Side-chain swaps in an antibody against a BrnT family toxin

The surface this antibody covers on its target, a BrnT family toxin from an Acidobacteriota bacterium, takes in strands rich in aromatic residues, their neighboring loops and a helical stretch near the C-terminus. All structures and binding effects here are computed, not measured, and they may be mistaken.

The target sequence: MFRWDESKREKVIAEHGVDFAGIEDVFDDPFGVYYDDFNHSGEEMRYAVIGKTARYGLVILIFSAQGEEIRFITARRAEKWMVKKYERQRKRY

The starting antibody Fv: VH: QVQLVQSGAEVKKPGASVKVSCKASGYNLELYNIHWVRQAPGQGLEWMGWIKMLTRLTNFAQIFQGRVTLTRDTSISTAYMDLNRLKSDDTAVYYCARTSLLQNSEAAYAMDVWGAGTTVTVSS VL: DIQMTQSPSSLSASVGDRVTITCQASQDISNYLNWYQQQPGKAPKLLIYDMSNLYTGVPSRFSGSGSGTDFTFTISSLQPEDIGTYYCQQYSLKSTFGGGTKLEIK

Modelled complex:
Amino acid sequence: MFRWDESKREKVIAEHGVDFAGIEDVFDDPFGVYYDDFNHSGEEMRYAVIGKTARYGLVILIFSAQGEEIRFITARRAEKWMVKKYERQRKRY
Amino acid sequence: QVQLVQSGAEVKKPGASVKVSCKASGYNLELYNIHWVRQAPGQGLEWMGWIKMLTRLTNFAQIFQGRVTLTRDTSISTAYMDLNRLKSDDTAVYYCARTSLLQNSEAAYAMDVWGAGTTVTVSS
Amino acid sequence: DIQMTQSPSSLSASVGDRVTITCQASQDISNYLNWYQQQPGKAPKLLIYDMSNLYTGVPSRFSGSGSGTDFTFTISSLQPEDIGTYYCQQYSLKSTFGGGTKLEIK
């Protein structure tokens, strides 16, 4: 189950040009690269995925996961170093 | 503390199906993939497939395509392996094992925790 | 699917001996190879990941090396508790184990 704050969705569209509703397919990428979000020190564990989307190409999505729910926190198109990490993952296959 | 607990032994007839469960405890299952590996008596390890617990994405060894189904229920931290059209040469111990989803974990993509195995016997 | 050829299939050695086991991949797998030990009646356990990295808690007498298609696992000085069967494993979207090497103590 994917969830997000609608006001945050609008902010991410305005600031990054990425719509949360258009990137759910990032989780269908078998080559997706996942990390702990080490920079977050809050009550909720945050993770990152770098993966391909049909609408935007390669993106990074910051999310939290609890049970069946995945909550989108922020997203943007992948930077050069993220593309490199993704390409290393693909080379394993 | 960290463990994978598998369902008990099964005895089946040829043509039947079996469903083996693998329950995670002591860690967040969604951050891992679950692999299924079987071992026939006196034989080596044979990889069957994996399921990504976060998304349900699956992949299988070619020889199991069309016979094996991998599912999960994250509300009870459990993965399932379903094998249909059983034959006598499916008699084996079936293991579940985890690999990390997270690239920055130690030994990412290695099977660091294994279940104790589930014996499935297929006999007429 | 990638084939893994492991040799020897069985091996008998004395305590203190240097033991060497090899795996050959049917294609270049870079360093994406793990080594496992399975003692009789038990599930496998991880020894070495990504060709040469010793897993936490594994004794330093175990080591791995190689590259591409040819991989070597070494026990520098065999101990009685090292009895069991050893498996290499390549990993990709799909995975393949070698056929195993059964190690016995003389």

Numbering runs sequentially along each chain, with no antibody scheme. Antibody residues are marked heavy or light, and unmarked residues are the target's. At the outset, heavy L54 sits against F27, Y34, F63 and I70, while heavy CDR-H3 lies along the strand from V33 to D36. Heavy Y109 and the light chain meet the C-terminal stretch. Each step changes the template, meaning the best design so far, and is judged against it.

What happens with heavy L102H in CDR-H3 and light Y32D in CDR-L1? Predicted binding is reduced. Heavy L102 rests on Y34, Y35 and D36, and light Y32 on R92, but the variant cannot be placed reliably on the target. Both swaps trade packing surface for polarity, and either could be responsible.

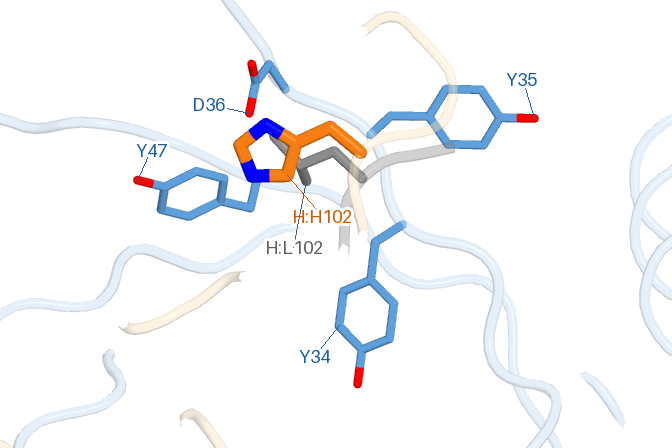
Heavy L102H beside Y34, Y35, D36 and Y47, with the old side chain gray, the new one orange and target residues blue. Here and below, any dashes link polar atoms that lie close in one sampled model; some don't hold up in repeat predictions, and the text doesn't count them.

How does heavy L101K/Y109N, both in CDR-H3, fare? Computed binding goes down sharply. In the template, heavy L101 lies against Y34, and heavy Y109 hydrogen-bonds to Q89 while leaning on R92. Again the modelled complex is too uncertain to read. A charge against an aromatic ring may be costly, but the swaps cannot be separated here.

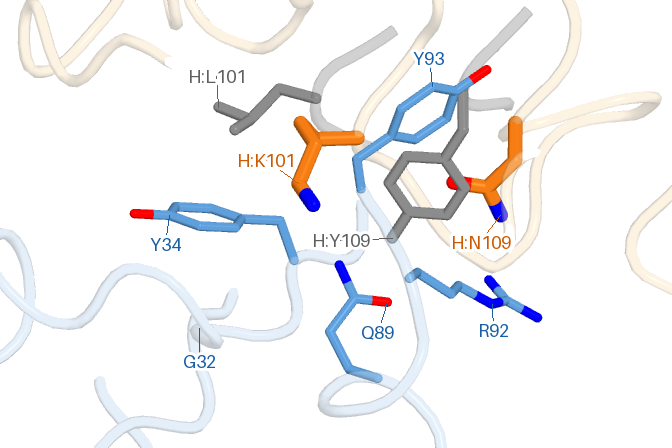
Heavy L101K/Y109N with G32, Y34, Q89, R92 and Y93.

What about heavy E30L in CDR-H1 with light S92G in CDR-L3? The pair is predicted to bind better, and both swaps enter the template. The glutamate only grazes A65, Q66 and G67, whereas leucine settles against A65, a natural nonpolar partner. Light position 92 just brushes R92 and Y93 either way. Elsewhere, heavy N28 and heavy N104 gain hydrogen bonds to the target backbone, while the heavy R72 salt bridge to E68 and the heavy Y109 bond to Q89 disappear. Neither swap can take sole credit.

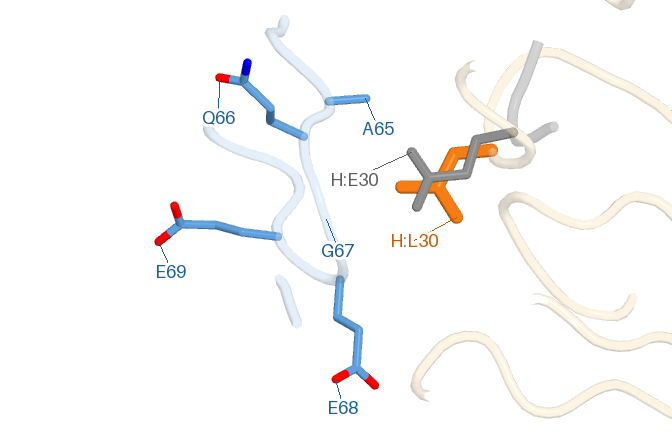
Heavy E30L beside the target segment from A65 to E69.

Does heavy K52R in CDR-H2 make a difference? Predicted binding is improved, so it is carried forward. Lysine hardly reaches D29 and Y34, but arginine hydrogen-bonds to the backbone of D29 and P30. Its longer reach and extra donors probably suit the loop's carbonyls. Heavy Y109 also recovers its bond to Q89, though heavy N28 loses its bond to A65.

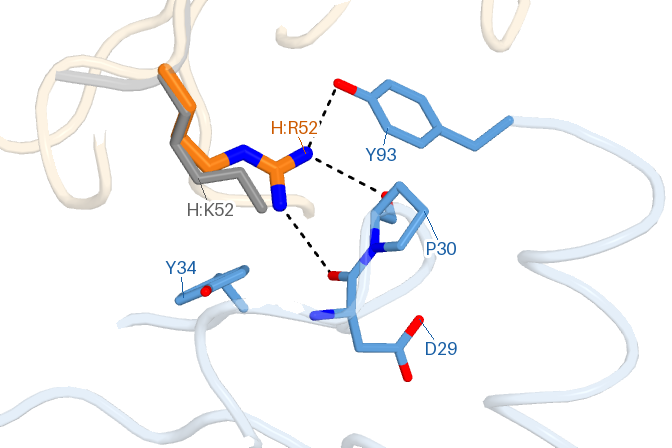
Heavy K52R with D29, P30, Y34 and Y93.

And light G92M, back in CDR-L3? The calculation disfavors it. Methionine packs against R92 and Y93, which glycine only skims, and light Y32 gains a hydrogen bond to R92. These added contacts do not explain the loss; perhaps the loop benefits from glycine's small size or flexibility.

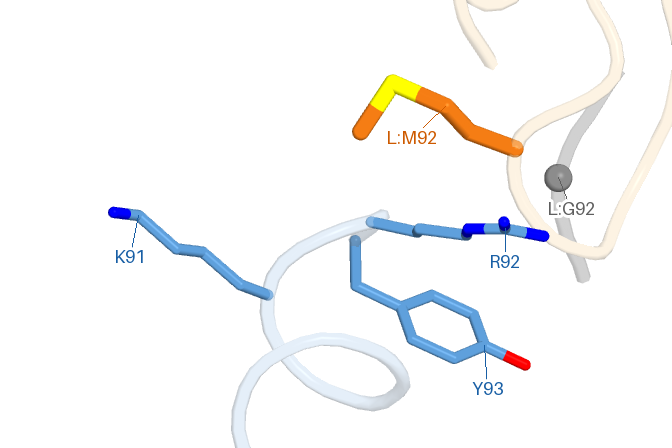
Light G92M next to K91, R92 and Y93.

What does heavy L102W do in CDR-H3? It is expected to hurt. Leucine now nestles among Y34, Y35 and Y47. Tryptophan keeps those partners and adds D36, but heavy L30 comes away from A65. The large ring may shift how the heavy chain sits.

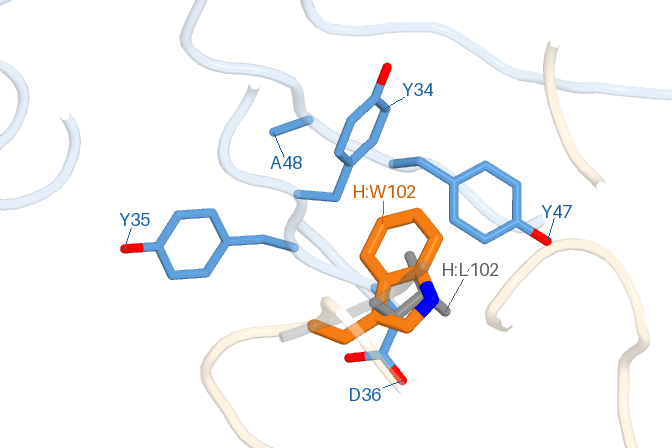
Heavy L102W among Y34, Y35, D36, Y47 and A48.

Does reversing a charge in CDR-L2, with light D50R, matter? Predicted binding is essentially unchanged, and the template stands. Neither side chain holds a lasting contact with the target, which probably explains the indifference, although some contacts shift elsewhere.

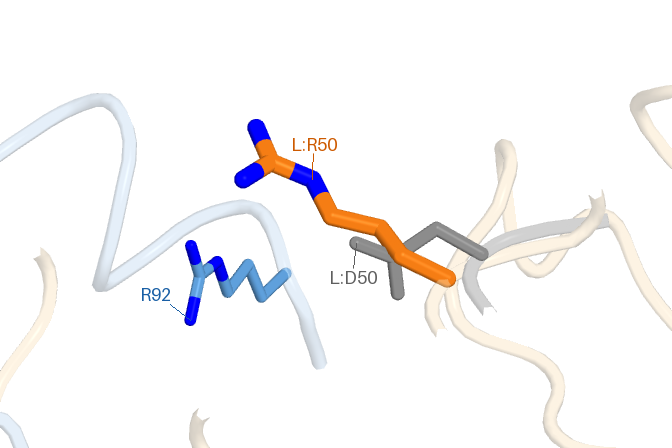
Light D50R shown with the target's R92.

How is heavy L102Q received in CDR-H3? It is predicted to bind much worse. Glutamine gives up leucine's packing against the three tyrosines and only brushes Y34 and D36, while heavy N104 slips off Y35. The two side chains are of broadly similar size, so the likely problem is a polar amide where the rings offer a nonpolar surface.

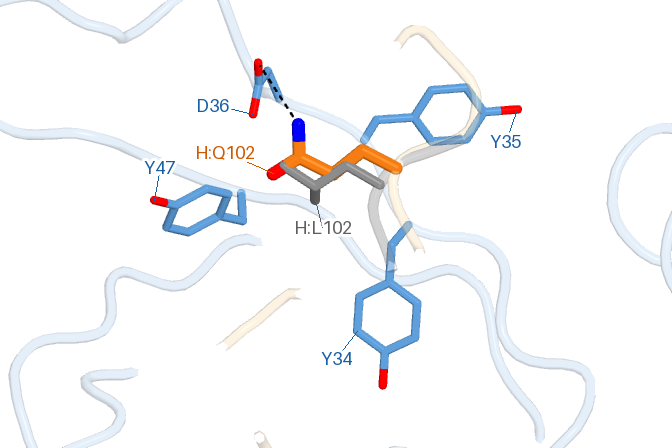
Heavy L102Q with Y34, Y35, D36 and Y47.

What follows from heavy N33S in CDR-H1? Computed binding stays about level, and the swap is set aside. Neither asparagine nor serine engages the target steadily, so shortening this side chain appears to give up little.

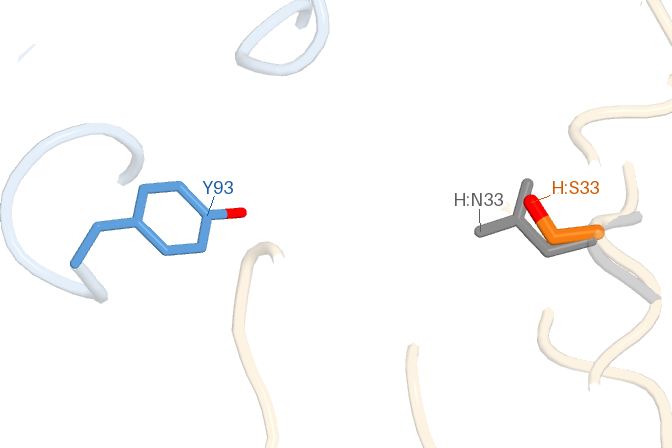
Heavy N33S shown with the target's Y93.

Where does heavy L57K in CDR-H2 take the design? Computed binding goes down. Leucine rests on P30, whereas lysine moves to D28 and forms a salt bridge. Meanwhile heavy R52 loses its hydrogen bonds to the D29 and P30 backbone. The new ion pair apparently does not repay the lost packing and bonding.

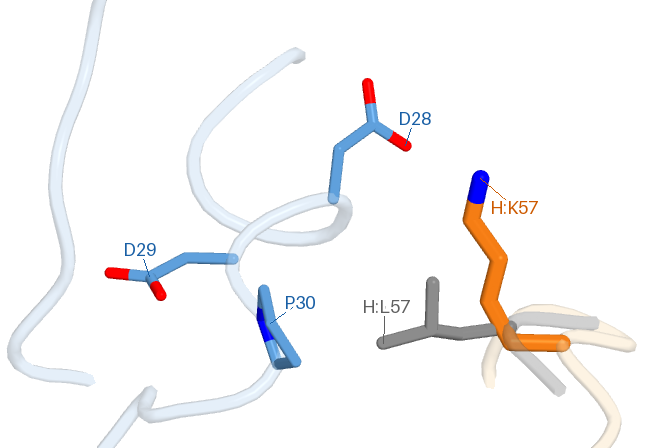
Heavy L57K beside D28, D29 and P30.

What about heavy L102V in CDR-H3? The calculation finds little difference, so leucine stays. Valine keeps Y35 and Y47 and trades Y34 for D36, while heavy L31 picks up Y34. Set beside glutamine and tryptophan, this suggests that the site suits an aliphatic side chain of modest size.

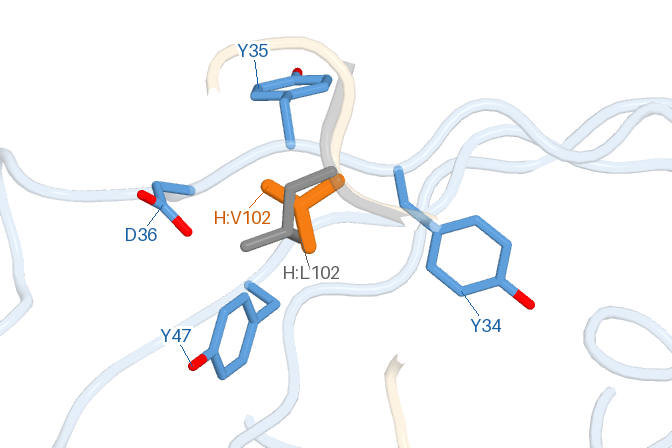
Heavy L102V among Y34, Y35, D36 and Y47.

How do heavy N33R in CDR-H1 and light L93Q in CDR-L3 do together? Predicted binding barely moves, and neither is kept. Heavy position 33 still has no stable partner. Light L93 lies against P30, F31 and Y93; glutamine retains the aromatic contacts and hydrogen-bonds to the P30 backbone. That bond may offset the cost of a more polar side chain.

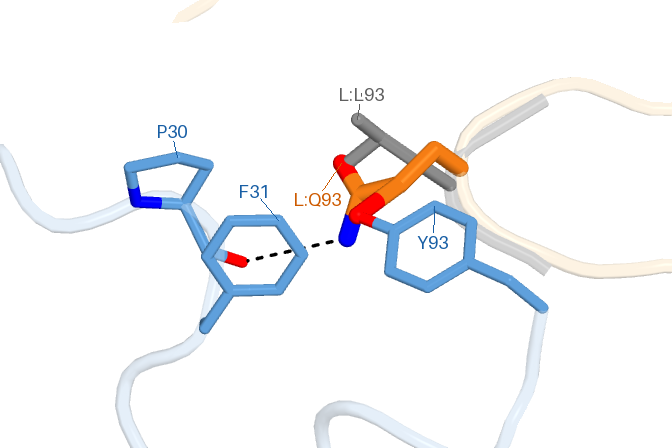
Light L93Q with P30, F31 and Y93.

What comes of heavy L57N in CDR-H2? It is predicted to bind worse. Asparagine leaves P30 and makes only glancing contact with F27 and D28. As with lysine, the heavy R52 bonds to the loop backbone vanish. Leucine on the proline ring may therefore help hold the loop where arginine can reach it.

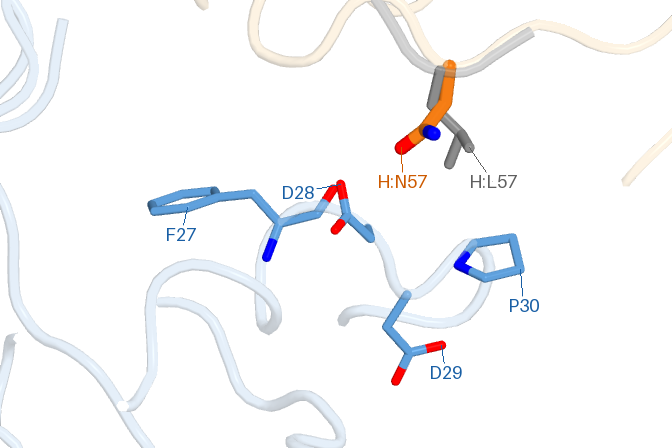
Heavy L57N beside F27, D28, D29 and P30.

Does heavy Y109G, removing a CDR-H3 side chain, change things? Computed binding is about the same, and tyrosine remains in the template. Glycine loses both the bond to Q89 and the packing on R92, but heavy Q103 takes over bonding to Q89, perhaps compensating. This casts suspicion on heavy L101K in the earlier double swap, though asparagine alone is untested.

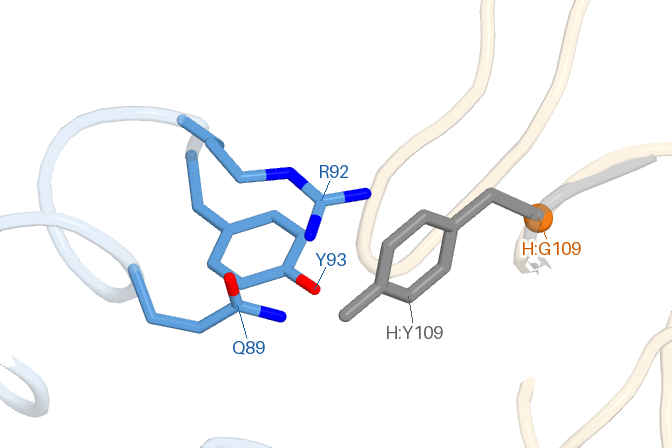
Heavy Y109G with Q89, R92 and Y93.

What is the effect of light Y91D in CDR-L3? It is expected to help, and it joins the template. Tyrosine scarcely meets R92, while aspartate forms a salt bridge with it. Light L93 also gains a main-chain hydrogen bond to R92, and light Y32 packs against K91. The carboxylate plausibly draws the light chain onto this basic stretch.

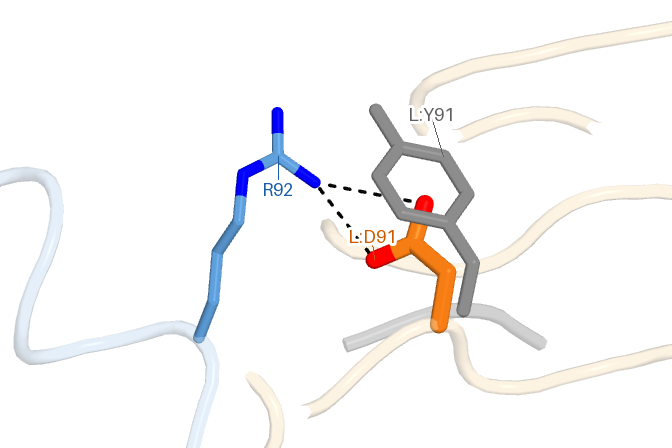
Light Y91D beside the target's R92.

And heavy L31M/Y109H, in CDR-H1 and CDR-H3? Predicted binding is roughly unchanged, so the pair is not adopted. Methionine keeps leucine's contact with Y47 but loses Y34. Histidine stays against R92 without tyrosine's bond to Q89, and the main-chain bond from light L93 to R92 goes too. These losses seem to cost little, for reasons the contacts do not show.

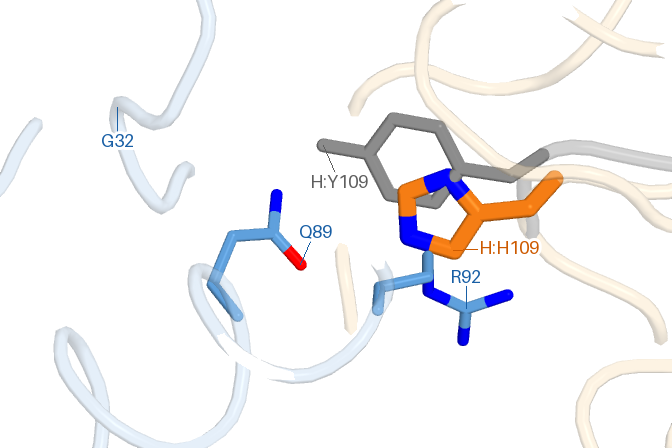
Heavy Y109H with G32, Q89 and R92.

The best design overall carries heavy E30L/K52R and light Y91D/S92G. It is predicted to bind far better than the start, and its interface is modelled with confidence.

Its sequence: VH: QVQLVQSGAEVKKPGASVKVSCKASGYNLLLYNIHWVRQAPGQGLEWMGWIRMLTRLTNFAQIFQGRVTLTRDTSISTAYMDLNRLKSDDTAVYYCARTSLLQNSEAAYAMDVWGAGTTVTVSS VL: DIQMTQSPSSLSASVGDRVTITCQASQDISNYLNWYQQQPGKAPKLLIYDMSNLYTGVPSRFSGSGSGTDFTFTISSLQPEDIGTYYCQQDGLKSTFGGGTKLEIK

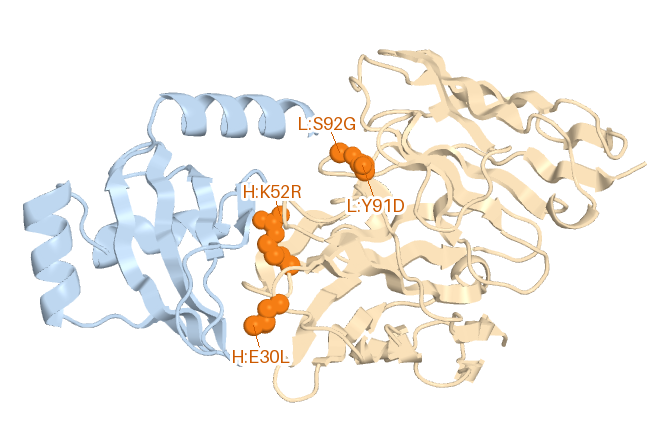
The whole final complex, target pale blue and binder pale orange, with side chains that differ from the start as orange spheres.

What, then, does this target want? The predictions favor nonpolar packing on its aromatic strands, above all a modest aliphatic residue, leucine or valine, at heavy 102. Leucines at heavy 31, 54 and 101 share that surface, and heavy Q103 pairs its backbone with Y34, though none of these is tested alone. At the D29 and P30 loop, the predictions favor arginine at heavy 52 for backbone hydrogen bonds and leucine at heavy 57 against the proline. At R92 they favor aspartate at light 91, with light Y32 and light L93 packing nearby.

Heavy L30 and light G92 are favored as a pair, although the leucine's contact with A65 does not persist in the final model. Heavy 33, heavy 109 and light 50 look tolerant. The calculations argue against glutamine or tryptophan at heavy 102, lysine or asparagine at heavy 57, and methionine at light 92. On this surface, an added contact is not enough to improve predicted binding, particularly when it displaces one already in place.